# Shaping a minibinder against an MmcQ/YjbR family DNA-binding protein

This site on an alphaproteobacterial MmcQ/YjbR family DNA-binding protein posed a mixed chemical problem. Its strands and loops presented aromatic and aliphatic side chains among charges and backbone polar groups, so a binder had to cover greasy surface while replacing hydrogen bonds otherwise made to water.

Target sequence: MTPVEIETFAMALPDATKITLWRRQDVYKVRGKVFAICETDSLSFKATGIAYAVLVQDGPGRPAPGFVPGHWVNMPLSEVAPDDAADWIATSYRLAAAGLSKTARAELGIG

Starting binder, 94 residues: MSENLSPEERVEYLKQIVSELKKILKDFENIERLDEVIELAKKAVPKEKKEEFVENLEKLRIFPKNTDDPDQKALLKMHIKRLIEYAEEEIKKQ

Modelled complex:
């Protein structure tokens, strides 16, 4: 996949915002919570403990640099299929938003 | 005058930038010194890369000063470390 295709998925989520650090590090946030980071050749996202184990131990994913191991996956964009990207980004969004107030979650449509 | 620094003067300013960024990395309350770091960068960073480096120094203001969110802390530390790496690479080029 490409960074533009990743942006399309990430920015389709409710109240998603984007900030670009350095030349090509796109950081996607919901209400201040980071849920995806897209660089030139990789996508970083937050996963459940089971999905992290599957992607990192048994798949092409690696622990995202700088994050505490066990939650953030860094995936080469060459290994990202569109349906997988949509699922991973949506799951990361829900995990990031889980710490928001009941009112904020209701506004985003995630309960 | 800032664009005509000797290599030795440029290294001295770049080392000061690294020192201040390391303080901010250890304790983000030191972000109050950011304006001074930016002025040093305007003097010491080569013309070709000055705008990008200064812009990314300014982006430190976007991060919350006090947060319990470990993901925000990780992103902040990564950003500061990249700024430090850039300045250290410029020192090596002198």
């Amino acid at each position: 996949m490409t960074p533009v295709e990743i942006e399309t998925f990430a920015m389709a989520l409710p109240d998603a915002t984007k900030i670009t650090l350095w030349r090509r590090q796109d950081v996607y946030k919901v209400r201040g919570k980071v849920f995806a980071i897209c660089e030139t050749d990789s996508l970083s996202f937050k996963a459940t403990g089971i999905a992290y184990a599957v992607l990192v131990q048994d798949g092409p994913g690696r622990p995202a640099p700088g994050f505490v191991p066990g939650h953030w996956v860094n995936m080469p964009l060459s290994e990202v299929a569109p349906d997988d990207a949509a699922d991973w980004i949506a799951t990361s969004y829900r995990l990031a938003a889980a710490g928001l107030s009941k009112t904020a979650r209701a506004e985003l449509g995630i309960g | 005058m800032s664009e005509n620094l000797s290599p030795e003067e440029r290294v001295e300013y770049l080392k000061q930038i690294v020192s201040e960024l390391k303080k901010i990395l250890k304790d983000f309350e030191n972000i109050e010194r950011l304006d001074e770091v930016i002025e040093l960068a305007k003097k010491a960073v080569p013309k070709e890369k000055k705008e990008e480096f200064v812009e990314n120094l300014e982006k430190l203001r976007i991060f919350p000063k006090n947060t319990d969110d470990p993901d925000q802390k990780a992103l902040l530390k990564m950003h500061i470390k990249r700024l430090i790496e850039y300045a250290e690479e410029e020192i090596k080029k002198q």

The binder initially engaged the target mainly through helices 3 and 4. Each new design mutated the best one so far, called the working design. All structures and binding outcomes came from computation, with nothing measured.

## Design 1: E52D+F53M+A74E

The E52D+F53M+A74E variant, modelled with the target, was seemingly a weaker binder than the start. Binder positions 52 and 53 still touched target Trp22, while Glu74 lay against target Gly66 as well as Phe67. A carboxylate beside that nonpolar surface may have been costly, though its effect was not isolated.

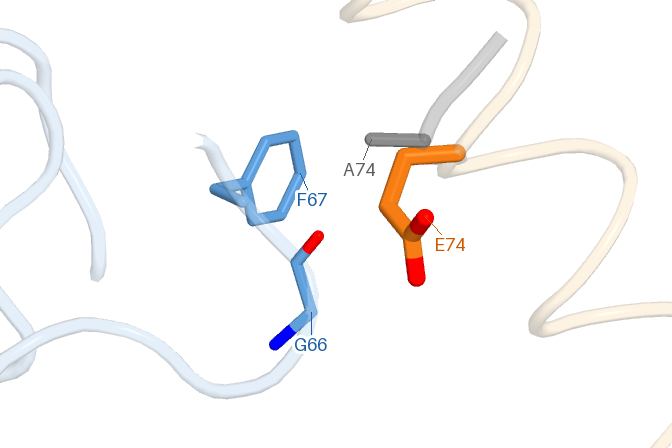
A74E beside target Gly66 and Phe67, with the old side chain gray, the new orange and target residues blue. In every panel, a dashed line is a polar contact in that particular model; some don't hold up in repeat predictions, and the text doesn't count them.

## Design 2: Q72W+M78V+R82Q

Q72W+M78V+R82Q in the binder was predicted to weaken binding. The new tryptophan rested on target Lys29 and Val34 but lacked glutamine's hydrogen bonds to Lys29 and the Gly32 backbone. Binder Val78 only grazed the target, and Gln82 lost arginine's links to target Glu39 and Gln25. The added bulk apparently could not repay these losses.

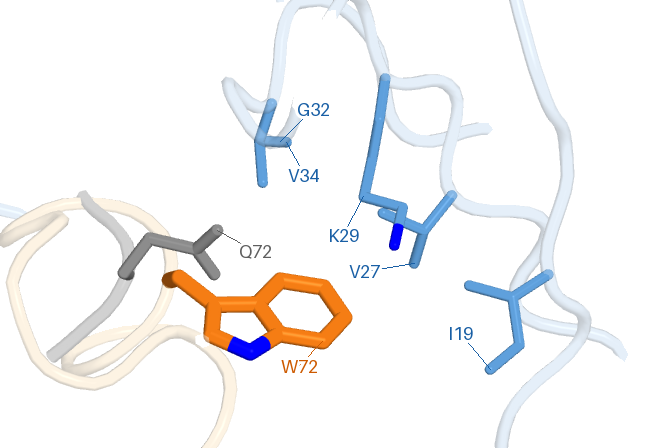
Q72W beside target Lys29, Gly32 and Val34.

## Design 3: E52H+F63Y

Predicted affinity after E52H+F63Y stood below that of the working design. Binder His52 kept contact with target Trp22 and added Arg23, while Tyr63, like phenylalanine, scarcely reached target Leu21. These contacts did not clearly explain the decline.

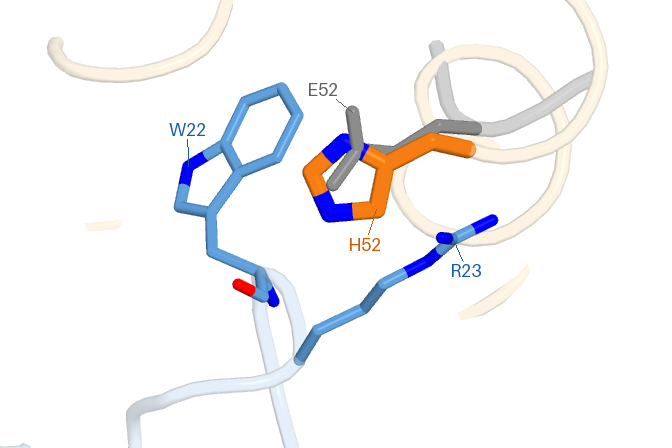
E52H beside target Trp22 and Arg23.

## Design 4: A74L+L83W

The modelled A74L+L83W variant appeared to be a far weaker binder. Binder Ala74 had rested on target Phe67, and Leu83 on target Trp22. Larger side chains might have crowded either ring, but no reliable bound arrangement emerged to check this.

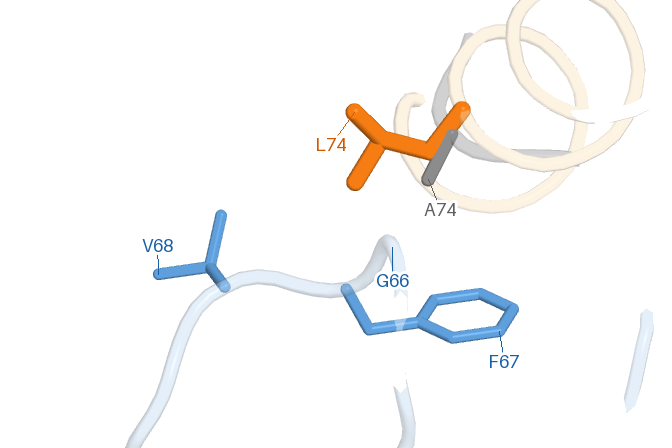
A74L beside target Gly66, Phe67 and Val68.

## Design 5: N56S+L75I+H79Q

N56S+L75I+H79Q was predicted to strengthen binding, and this became the working design. Where binder Leu75 had touched only target Val27, Ile75 also reached Val34, Ile37 and Phe67, suggesting that its beta-branched shape suited this hydrophobic patch. Binder Gln79 kept histidine's contact with target Leu21 and added hydrogen bonds to Gln25 and the Trp22 backbone, work well suited to an amide.

Binder Ser56 stayed against target Trp22, here without asparagine's backbone hydrogen bond, and binder Asp69 lost its salt bridge to target Lys33. No single mutation could be given the credit.

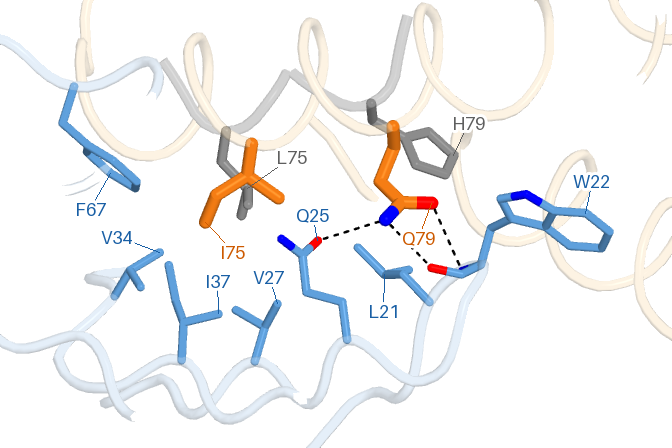
L75I+H79Q among target Leu21, Trp22, Gln25, Val27, Val34, Ile37 and Phe67.

## Design 6: F53M+E89Q

Computed affinity after F53M+E89Q rose above that of the working design, and both mutations were carried forward. Methionine replaced phenylalanine against target Trp22, while binder position 89 lost a faint contact with target Arg23. The contacts left the gain unexplained, and F53M had also appeared in the unfavorable design 1.

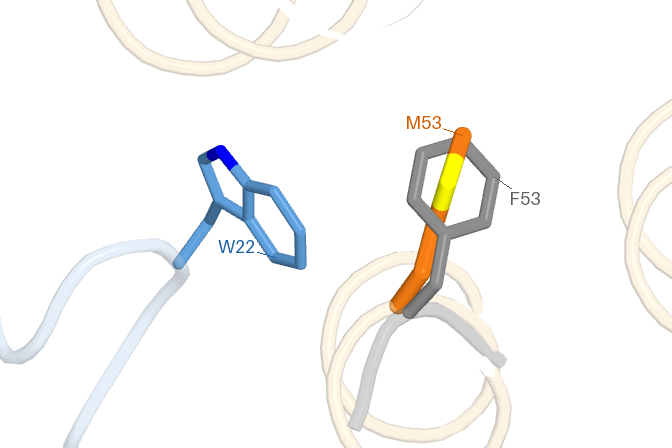
F53M beside target Trp22.

## Design 7: E52Q+F63W+I75M

In the modelled complex, E52Q+F63W+I75M seemed a much weaker binder. Binder Gln52 stayed on target Trp22 and Trp63 covered more of the target, but Met75 lost target Val34, and binder Gln72 lost its hydrogen bond to target Lys29. The new indole, which touched that lysine, may have disturbed the pairing.

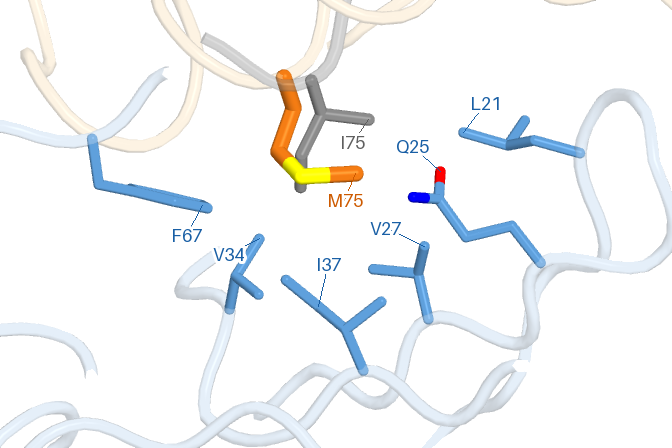
I75M among target Val27, Val34, Ile37 and Phe67.

## Design 8: E36Y+Q72N

E36Y+Q72N left predicted binding about as it was, and neither mutation was kept. Binder position 36 made no lasting target contact before or after. Asn72 reproduced glutamine's hydrogen bonds to target Lys29 and the Gly32 backbone, suggesting that the amide mattered more than side-chain length.

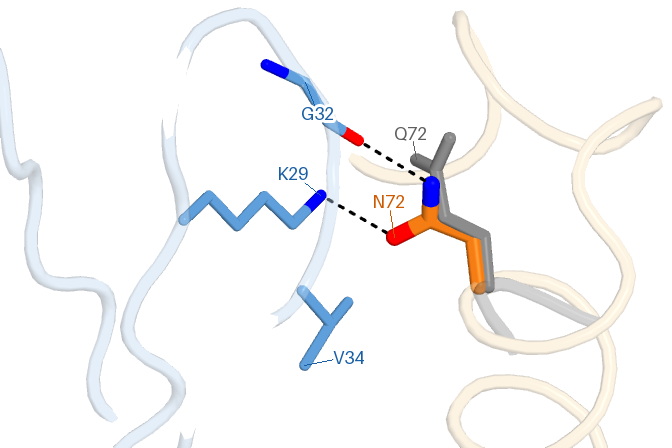
Q72N beside target Lys29, Gly32 and Val34.

## Design 9: E52W+F63I+Y86M

Expected affinity after E52W+F63I+Y86M fell far below that of the working design. Binder Trp52 and Met86 still met target Trp22, the former adding Arg23, but Ile63 lost phenylalanine's contact with target Leu21. Binder Gln72 and Gln79 also lost hydrogen bonds, so the disruption apparently spread beyond the mutated positions.

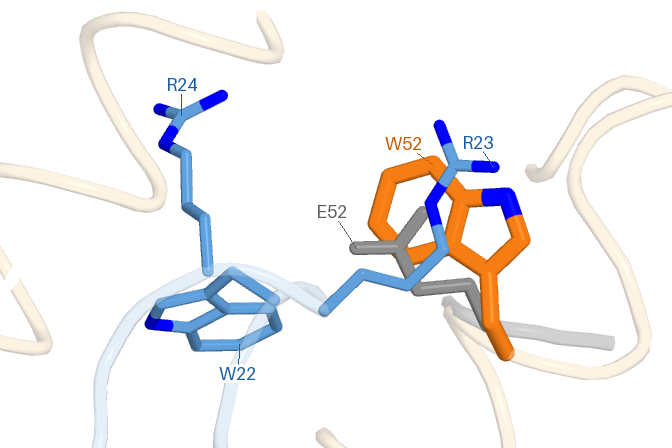
E52W beside target Trp22, Arg23 and Arg24.

## Design 10: K59H+D71W+I75F

The K59H+D71W+I75F variant was modelled as a far weaker binder. Binder His59 lacked lysine's hydrogen bond to the target Thr20 backbone. Trp71 touched target Lys46 and Trp72 without aspartate's salt bridge and hydrogen bond, and neither it nor binder Phe75 retained target Phe67. Aromatic bulk seemed a poor substitute for matched polar groups.

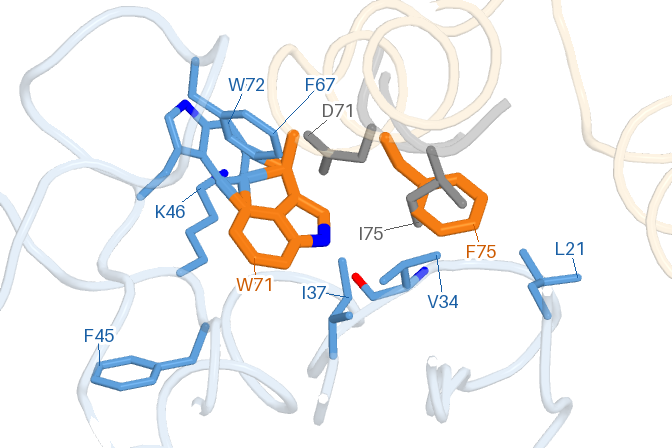
D71W+I75F among target Val34, Ile37, Lys46, Phe67 and Trp72.

## Design 11: D69P+D71L+Q72S

D69P+D71L+Q72S sharply weakened predicted binding, and the binder could not be placed reliably. Its Asp69 had been marginal, but Asp71 had paired with target Lys46 and Trp72, and Gln72 with target Lys29 and Gly32. Removing these neighboring polar anchors was a plausible cause, although proline could also have altered the loop.

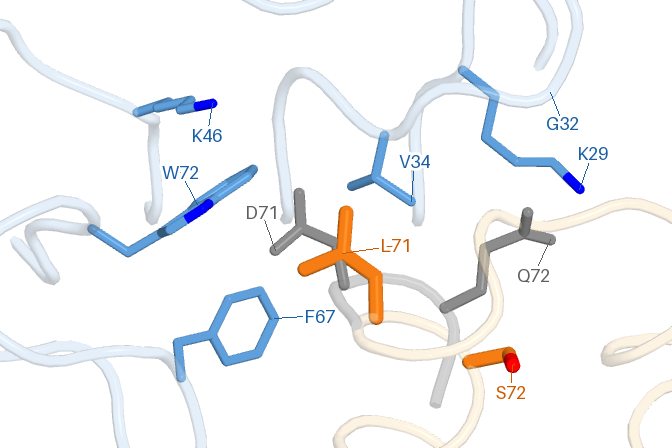
D71L+Q72S near target Lys29, Gly32, Lys46 and Trp72.

## Design 12: E36Y+L83K

Predicted affinity after E36Y+L83K was lower than that of the working design. Binder Tyr36 again made no stable contact, while Lys83 replaced leucine against target Trp22. Because E36Y had been tolerated in design 8, a charge in place of a hydrophobic side chain was the likelier cause.

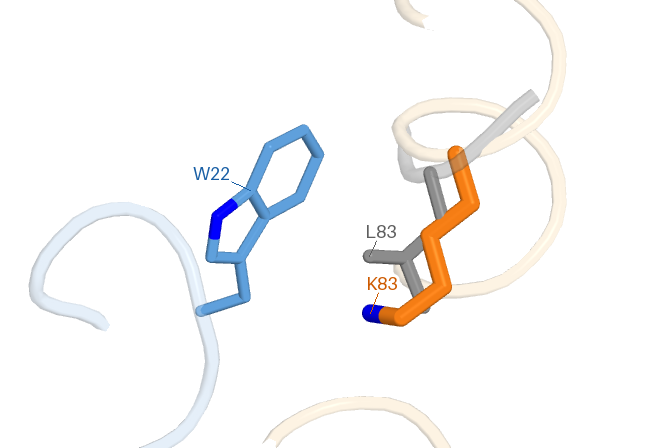
L83K beside target Trp22.

## Design 13: S56N+I75L

Modelled with the target, S56N+I75L, which restored two starting residues, looked a much weaker binder. Binder Asn56 hydrogen-bonded to the target Trp22 backbone, as Ser56 by now also did, but Leu75 retained only target Val27 from isoleucine's patch. Binder Gln79 also lost its backbone hydrogen bond. Shape at position 75 probably mattered, though an effect of Asn56 could not be excluded.

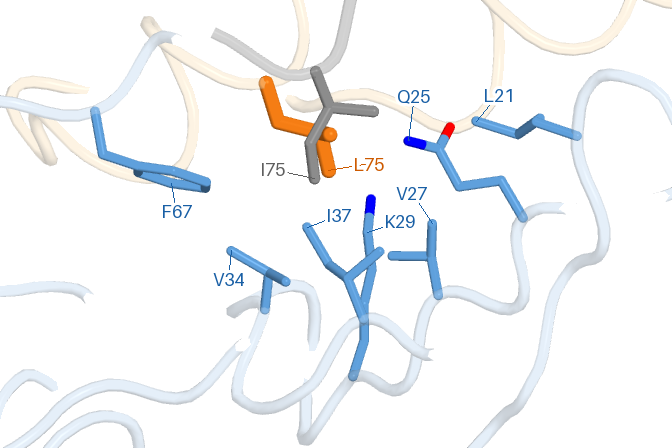
I75L among target Val27, Val34, Ile37 and Phe67.

## Design 14: T67L+L83K

T67L+L83K in the binder was computed to weaken binding. Its loop position 67 had no persistent target contact either way, and Lys83 again lay against target Trp22. A second decline with a different companion mutation strengthened the inference that leucine suited this position better.

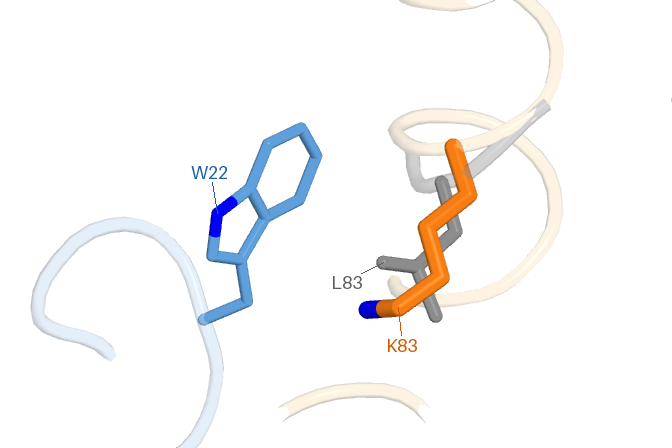
L83K next to target Trp22.

## Design 15: F63L+I75T+R82Q

Modelled affinity after F63L+I75T+R82Q stood far below that of the working design. Binder Leu63 lost target Leu21, the smaller and more polar Thr75 kept only target Val27, and Gln82 traded the salt bridge with target Glu39 for a hydrogen bond to Gln25. Reduced hydrophobic coverage and lost charge pairing could both have contributed.

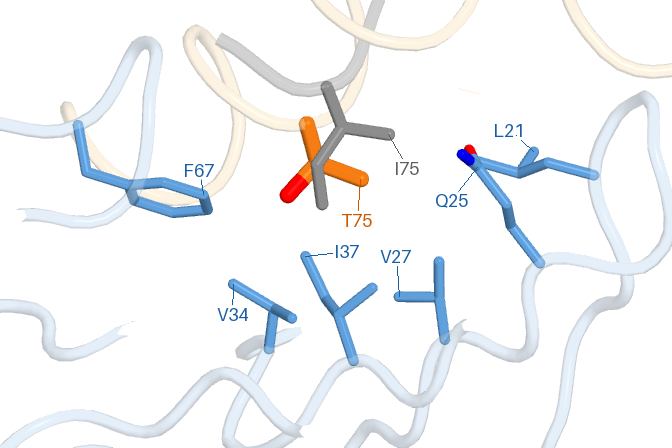
I75T among target Val27, Val34, Ile37 and Phe67.

## Design 16: E52Y+S56A+D71S

The E52Y+S56A+D71S variant was predicted to be a far weaker binder and gave no trustworthy bound structure. Binder Glu52 and Ser56 had contacted target Trp22. Alanine lacked serine's hydroxyl, and Ser71 lacked the charge that had paired with target Lys46, but the individual costs remained unknown.

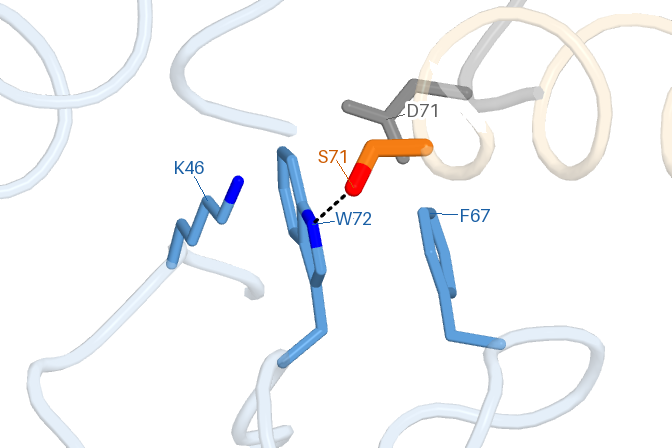
D71S near target Lys46, Phe67 and Trp72.

## What the predictions favored

Design 6, carrying F53M+N56S+L75I+H79Q+E89Q, was the best overall, with a confidently modelled interface and far stronger predicted binding than the start.

Final sequence: MSENLSPEERVEYLKQIVSELKKILKDFENIERLDEVIELAKKAVPKEKKEEMVESLEKLRIFPKNTDDPDQKAILKMQIKRLIEYAEQEIKKQ

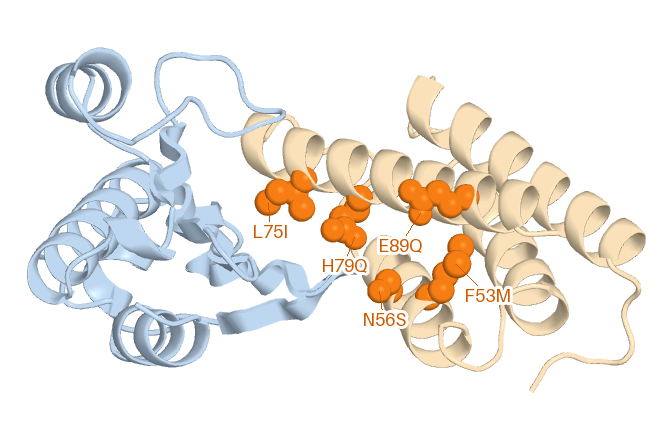
The final complex, with the target pale blue, the binder pale orange and side chains differing from the start as orange spheres.

The predictions favored hydrophobic contacts of the appropriate shape. Binder Ile75 spanned target Val27, Val34, Ile37 and Phe67, and binder Phe63 covered target Leu21. The binder's Glu52, Met53, Ser56, Gln79, Leu83 and Tyr86 gathered around target Trp22, while its small Ala74 met target Phe67.

They also favored matched polar partners: a carboxylate at binder position 71 for target Lys46 and Trp72, an amide at 72 for target Lys29 and Gly32, another at 79 for target Trp22 and Gln25, lysine at 59 for the target Thr20 backbone, and arginine at 82 for target Glu39.

Since mutations always came in groups, these preferences remained inferences. The predictions argued against replacing binder Ile75, even with leucine, removing the acid at 71, placing lysine at 83, or adding large aromatics at the expense of hydrogen bonds.